Researcher: The target is the HicB family antitoxin of a bacterial type II toxin-antitoxin system: MKNSSSSKYEIIIYWDNQDNIFVAEVPDLPGCSAHGKTQVAAVQNVNDAVELWLETAHKFGDEIPQPRRHQLAA

The starting binder is this nanobody: QVQLQESGGGLVQAGGSLRLSCAASGTGYFILLSGWYRQAPGKEREFVAAIFQGVKTYYADSVKGRFTISRDNAKNTVYLQMNSLKPEDTAVYYCAVHAINGWESSQKEYWGQGTQVTVSS

This is the structural model for those sequences.
């Protein structure tokens, strides 16, 4: 990973039946998502999205959420 | 490759309104950040507004409360609604997007050709 800070956020990957594509979402960063034809591609793309999300938030003085601590399912 | 087509510029009297559109076309990319920038003669290009994937919006202080950026995902089009226009808003307005090429996992920045907005007093 080139950017260790972007790798600290949880990523959720799922298959989207309507678009037939893998979706990667970052729950802690509102609106931060990406897609890929494979799970690996979706992760790579969402890492780029996280980098841009953080860069944009920093540029405009927006709040940067802390990565959540992983919690076991209830 | 993403191609951007701006429209909606023109001549308007001070206090008037215009709506700019930026239609994106192309395949193999998805757009993360869309924005509007402007450049008046003899000045550096300046940021106007941006929207991250239809969710987070950002505005330059000089346009807050007067301009609204929005995105229609179905049409792959970004809009800039400009209200209460002032002569100082006169500029060429450029649409720009940051997009990811789904094959190369890299960000690319794309720019439109610009649309002239002229606000007469």
């Amino acid at each position: 990973m080139k950017n260790s800070s972007s790798s600290k956020y949880e990523i959720i990957i799922y298959w989207d039946n309507q678009d037939n594509i893998f979706v990667a979402e970052v729950p802690d960063l509102p609106g931060c998502s990406a897609h890929g034809k494979t799970q690996v591609a979706a992760v790579q793309n969402v890492n780029d999205a996280v980098e841009l999300w953080l860069e944009t938030a920093h540029k405009f003085g927006d709040e940067i959420p802390q990565p959540r601590r992983h919690q076991l399912a209830a | 490759q993403v191609q951007l087509q701006e429209s909606g510029g023109g001549l308007v009297q001070a206090g008037g309104s215009l709506r700019l559109s930026c239609a994106a076309s192309g395949t193999g990319y998805f757009i993360l950040l869309s924005g509007w920038y402007r450049q008046a003669p003899g000045k550096e290009r300046e940021f106007v507004a941006a929207i991250f994937q239809g969710v987070k919006t950002y505005y330059a202080d000089s346009v807050k409360g007067r301009f609204t950026i929005s995105r229609d995902n179905a049409k792959n089009t970004v809009y800039l609604q400009m209200n209460s226009l002032k002569p100082e808003d006169t500029a060429v307005y450029y649409c720009a997007v940051h997009a990811i090429n789904g094959w190369e996992s890299s960000q690319k920045e794309y720019w439109g050709q610009g649309t002239q907005v002229t606000v007469s007093s």

How does it sit?

Modeller: With residues numbered sequentially along each chain, CDR1's Leu32 and Leu33, CDR2's Phe52 and CDR3's His98 and Gln107 gather around Leu52 on a target helix. Further along that helix, the binder's Tyr58 and framework Phe47 meet target Phe60. The binder's Phe30 and Gln53 lie against a target strand, from Ser33 to His35, while its Lys56 forms a salt bridge with target Asp62. All structures and binding effects here are computed estimates that experiments would have to confirm.

Researcher: Does Y58E improve affinity for the target?

Modeller: No, predicted affinity drops sharply. In CDR2, Tyr58 rests against target Thr56, Phe60 and Asp62 and hydrogen-bonds to Asp62. With glutamate, no reliable pose emerges. Removing the ring and placing a negative charge near an aspartate probably both hurt.

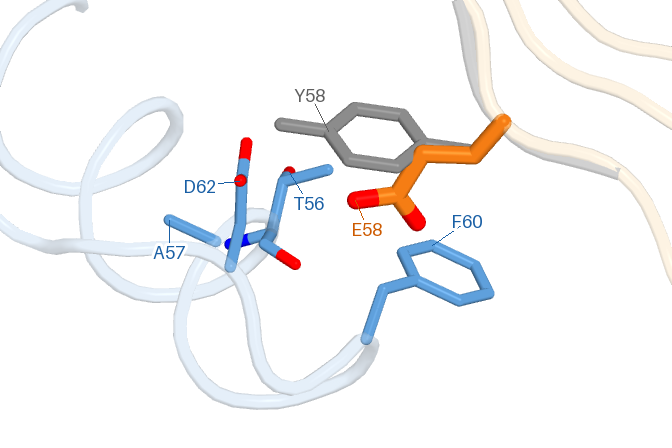
Y58E, laid onto the earlier design's pose, with the old side chain gray, the new one orange and target Thr56, Ala57, Phe60 and Asp62 blue. Here and below, any dashes link polar atoms that lie close in one sampled model; the discussion ignores those that don't recur across predictions.

Researcher: Would S105N be a step backward?

Modeller: No, the prediction is more like standing still. CDR3's Ser105 only grazes target Gln44, Asn45 and Asp48. The larger asparagine settles against Gln44, but the binder's Gln107 loses its packing on target Leu52, so the changes may cancel.

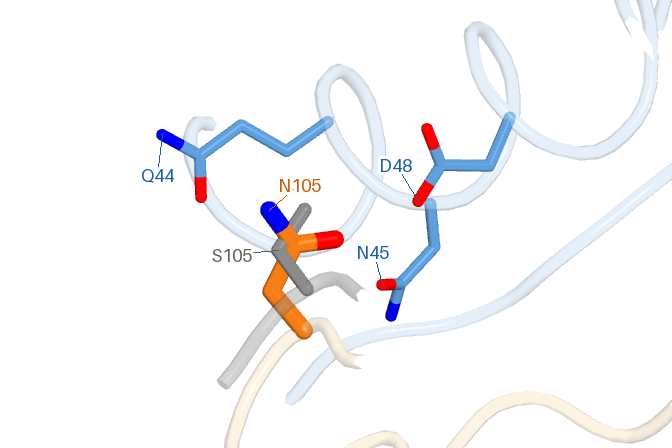
S105N beside target Gln44, Asn45 and Asp48.

Researcher: Claim: Y58L makes a better binder than the current lead, still the starting design. Agree or disagree?

Modeller: Disagree; it is predicted to bind worse, and its placement is uncertain. Leucine is hydrophobic but has neither tyrosine's flat ring for target Phe60 nor its hydroxyl for Asp62. Nonpolar character alone seems insufficient here.

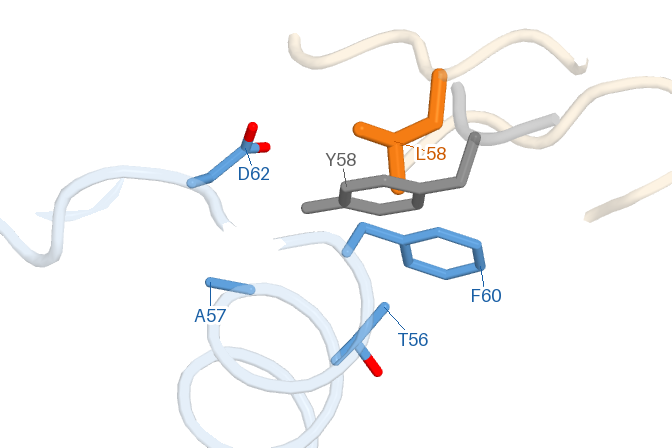
Y58L with target Thr56, Ala57, Phe60 and Asp62.

Researcher: Is binding preserved with Y29F+G102L+S105N?

Modeller: Preserved and improved, by prediction, so this becomes the current lead. In CDR3, Gly102 merely brushes target Asn45, whereas leucine supplies a side chain that packs against target His35. CDR1's position 29 has no lasting contact before or after, and Asn105 only skims target Ala41 and Asn45. The leucine is a plausible source of the gain, but the candidate doesn't isolate it.

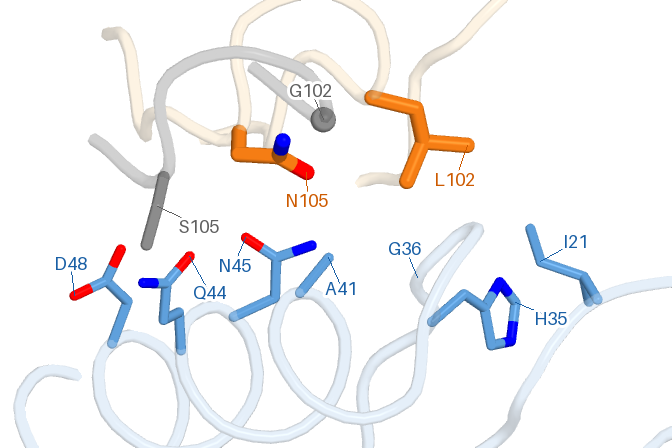
G102L and S105N among target Ile21, His35, Ala41, Gln44 and Asn45.

Researcher: Does F30L+Q53I+K56H raise affinity?

Modeller: No, predicted affinity falls steeply, and there is no dependable pose. In the current lead, Phe30 covers target Ala34 and His35, Gln53 hydrogen-bonds to target Gly31 and Ser33, and Lys56 lies on target Trp53 while pairing with Asp62. The candidate gives up a ring, a polar amide and a reliable positive charge together, so I can't apportion the loss.

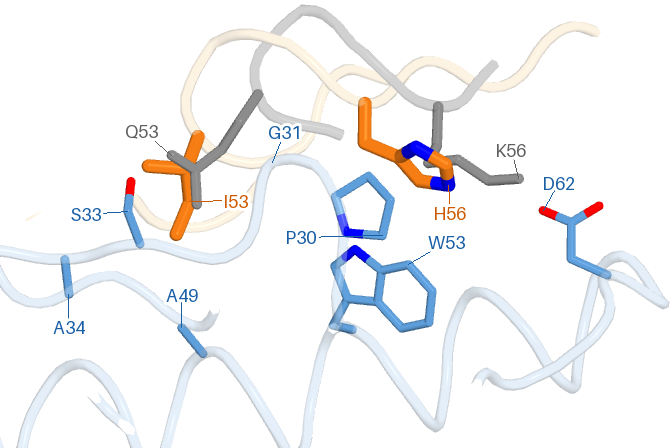
Q53I and K56H near target Gly31, Ser33, Trp53 and Asp62.

Researcher: Would F52H+V55G+K56S set the binder back?

Modeller: Yes, modelled binding worsens greatly, with no convincing placement. These are all CDR2 residues: Phe52 contacts target Gly31, Leu52 and Trp53, Val55 rests on target Pro30 and Gly31, and Lys56 reaches target Asp62. Smaller or more polar replacements probably strip away both hydrophobic cover and the salt bridge, though their separate effects are unknown.

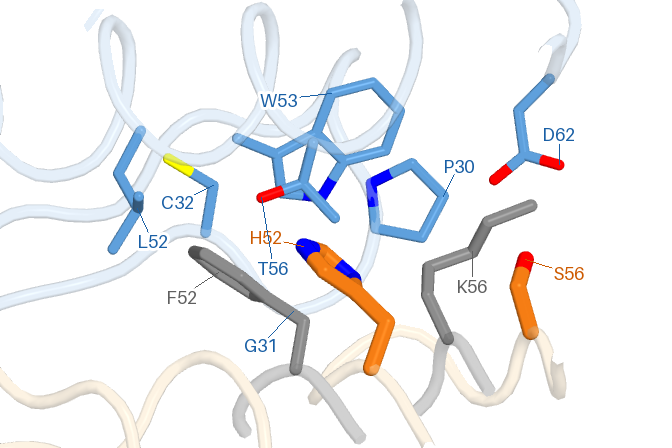
F52H and K56S near target Gly31, Leu52, Trp53 and Asp62.

Researcher: Claim: L33I beats the current lead. Agree or disagree?

Modeller: Disagree; it is expected to bind worse. Either side chain at this CDR1 position packs against target Leu52, so the contacts don't explain the drop. Isoleucine branches closer to the backbone and may fit less comfortably.

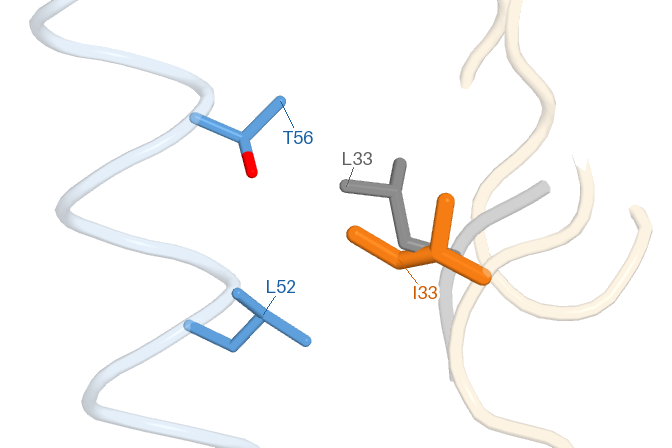
L33I beside target Leu52 and Thr56.

Researcher: Does binding hold up with L102K?

Modeller: No, it is reduced in the prediction. Leu102 sits against target His35, while lysine makes only glancing contact with His35 and Asn45. The binder's Leu33 also loses its contact with target Leu52. A flexible, charged side chain seems a poor substitute for compact nonpolar packing.

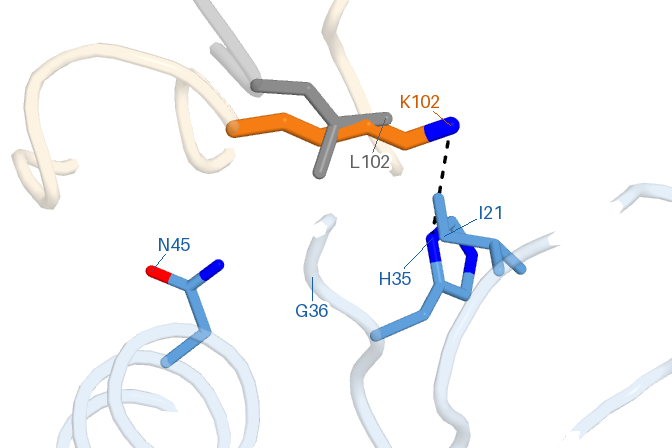
L102K with target Ile21, His35, Gly36 and Asn45.

Researcher: Does I100S improve affinity?

Modeller: No, predicted affinity is steady. CDR3's Ile100 leans on target Asn45 and Asp48; serine hardly reaches Asn45, and the binder's Val55 slips off target Pro30. However, hydrogen bonds involving backbone appear from binder Asn101 to target Asn45, Leu102 to target Lys37, and Asn105 to target Gln44. These may offset the lost packing. The current lead keeps Ile100.

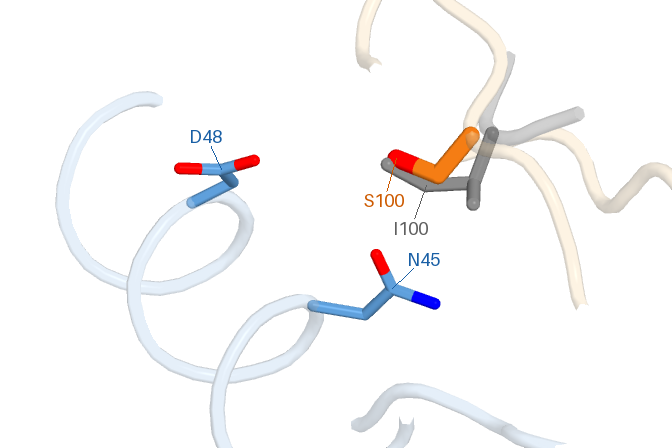
I100S beside target Asn45 and Asp48.

Researcher: Would L32M+L33R+Y58F be a step backward?

Modeller: Yes, a large one in the prediction, leaving no trustworthy pose. The binder's Leu32 packs against target Ala49 and Leu52, and Leu33 against Leu52 too. Arginine would bring charge into that nonpolar patch, while Phe58 lacks the hydroxyl that bonds to target Asp62. Any of the substitutions could contribute.

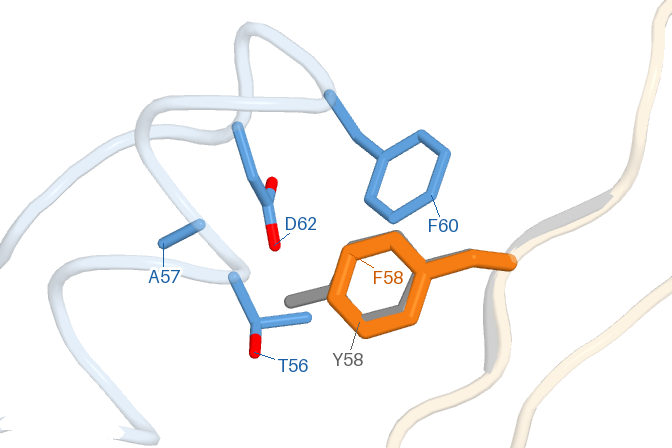
Y58F, laid onto the earlier design's pose, with target Thr56, Ala57, Phe60 and Asp62.

Researcher: Claim: F30W is a better binder than the current lead. Agree or disagree?

Modeller: Disagree; its computed binding is worse. CDR1's Phe30 spans target Ala34 and His35, but tryptophan keeps only His35. The larger ring may sit less well against this strand.

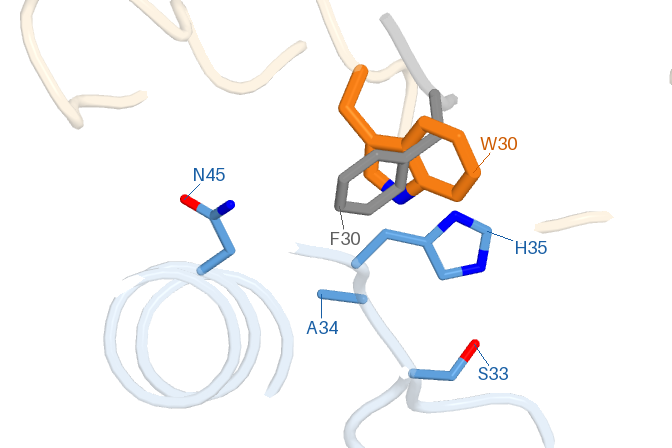
F30W with target Ser33, Ala34, His35 and Asn45.

Researcher: Is binding preserved with G28D?

Modeller: Preserved and greatly improved, according to the prediction, making this the current lead. CDR1's Gly28 has no persistent contact with the target. Aspartate forms a salt bridge with Lys37, in the target loop just past the strand, and the binder's Asn105 now packs against target Asn45. The likely benefit is a new charge pair that costs no existing side-chain contact.

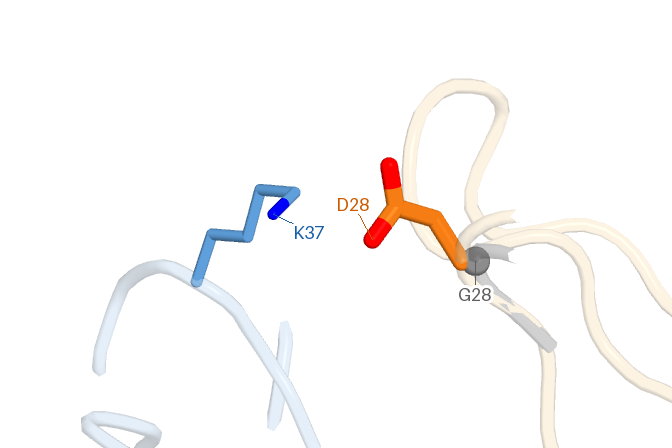
G28D beside target Lys37.

Researcher: With Asp28 in place, does F30W improve affinity?

Modeller: No, predicted affinity drops a long way. Here tryptophan retains target Ala34 and His35 and adds a hydrogen bond to the backbone of target Ser33. But the binder's Leu102 loses the contact it has with target Ile21 in the current lead, and Asn105 loses its packing and hydrogen bond with target Asn45. The extra bulk may be accommodated at CDR3's expense.

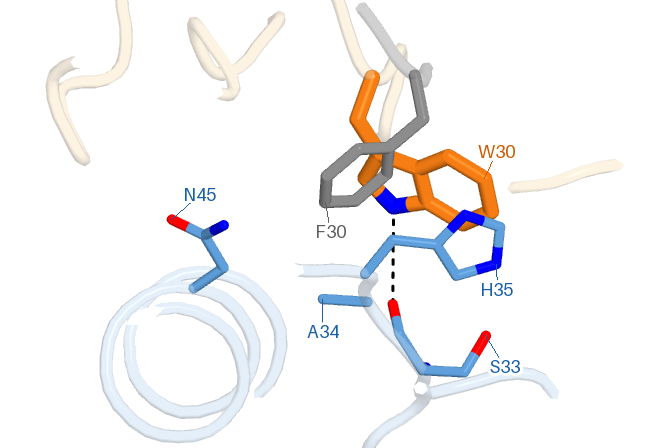
F30W in the Asp28 design, with target Ser33, Ala34, His35 and Asn45.

Researcher: Would Q53D be a step backward?

Modeller: Yes, modelled binding worsens. CDR2's Gln53 hydrogen-bonds to the side chain and backbone of target Ser33, whereas aspartate just rests against target Gly31. It is shorter and has no side-chain hydrogen to donate, which probably keeps it from making those bonds.

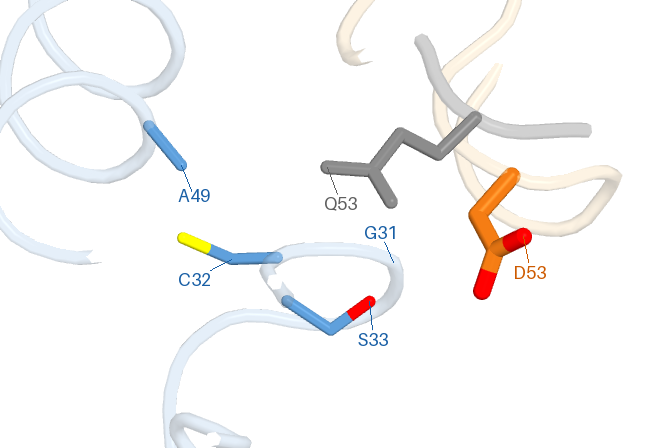
Q53D with target Gly31, Cys32, Ser33 and Ala49.

Researcher: Claim: L102R outperforms the current lead. Agree or disagree?

Modeller: Disagree; it is predicted to bind far worse. Leu102 nestles against target Ile21 and His35, while arginine scarcely meets His35, and the binder's Asn105 loses its hold on target Asn45. As with lysine, a long cation seems ill suited to this spot, perhaps also because target Lys37 is nearby.

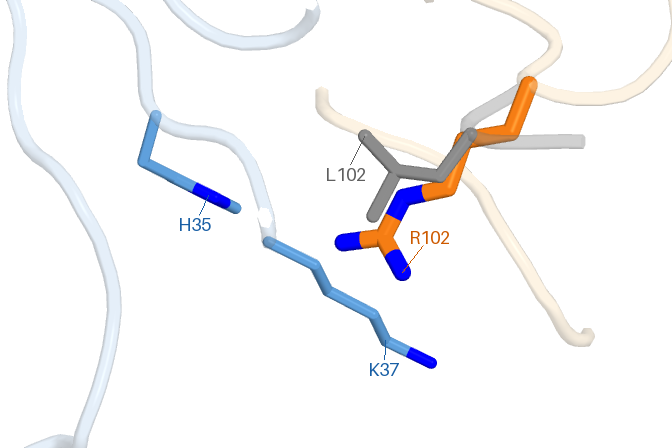
L102R, with the old binder laid onto the new pose, near target His35 and Lys37.

Researcher: Is binding preserved with F30Y?

Modeller: No, predicted binding is reduced. Tyrosine keeps target Ala34 and His35 and adds a hydrogen bond to the His35 backbone. The binder's Asn105 also gains target Ala41, and Gln107 engages target Asp48. Yet in CDR2, Phe52 leaves target Gly31 and Val55 leaves target Pro30. Those losses may outweigh the gains, again suggesting little room for anything larger than phenylalanine.

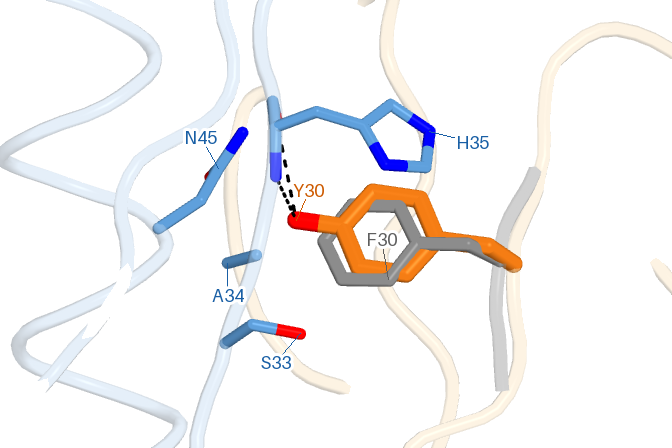
F30Y with target Ser33, Ala34, His35 and Asn45.

Researcher: Does Q107L improve affinity?

Modeller: Yes, predicted affinity improves, and this becomes the current lead. CDR3's Gln107 by now only brushes target Asp48 and Leu52, whereas leucine packs against Leu52. Exchanging a polar amide for a nonpolar side chain probably extends the hydrophobic cluster around that residue.

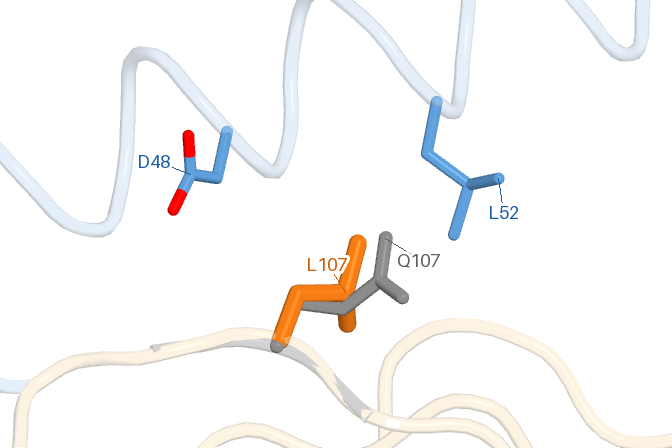
Q107L beside target Asp48 and Leu52.

Researcher: Would L32Y+F52L+L102F set the binder back?

Modeller: Yes, computed binding is far worse, and no pose is credible. Rings replace the binder's Leu32, on target Ala49 and Leu52, and its Leu102, on target Ile21 and His35. Meanwhile its Phe52 gives up the ring that meets target Gly31, Leu52 and Trp53. All remain largely hydrophobic, so shape is the likely problem, though no single substitution can be blamed.

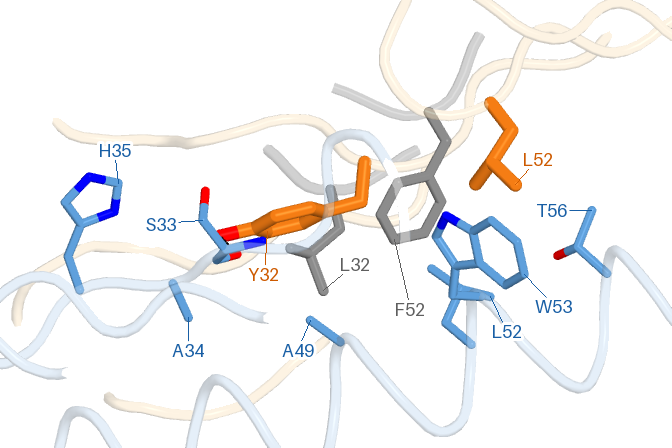
L32Y and F52L near target Ala34, Ala49, Leu52 and Trp53.

Researcher: Which design is best overall?

Modeller: The one carrying G28D+Y29F+G102L+S105N+Q107L. It has a confidently modelled interface and is predicted to bind far better than the start. Its sequence is: QVQLQESGGGLVQAGGSLRLSCAASGTDFFILLSGWYRQAPGKEREFVAAIFQGVKTYYADSVKGRFTISRDNAKNTVYLQMNSLKPEDTAVYYCAVHAINLWENSLKEYWGQGTQVTVSS

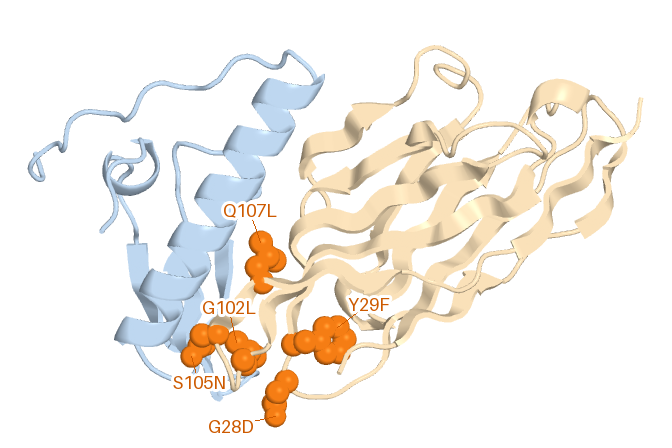
The whole final complex, with the target pale blue, the binder pale orange and side chains that differ from the start as orange spheres.

Researcher: What does this target want from a binder?

Modeller: The predictions favor a well-fitted hydrophobic cluster around target Leu52, built from the binder's Leu32, Leu33, Phe52 and Leu107, with His98 alongside. They favor tyrosine at binder position 58, offering a ring to target Phe60 and a hydroxyl to Asp62. Against the target's strands, they prefer phenylalanine at 30, leucine at 102 and glutamine at 53 to hydrogen-bond with Ser33.

At the edges, the favored design pairs charges: its Asp28 with target Lys37, and its Lys56 with target Asp62, although Lys56 is never varied alone. Binder positions 100 and 105 look more tolerant.

The predictions argue against larger rings at 30, isoleucine at 33, aspartate at 53, glutamate or leucine at 58, and positive charge at 102. They also suggest caution about changing several packed residues at once, and about counting on an added hydrogen bond when it comes with lost packing elsewhere.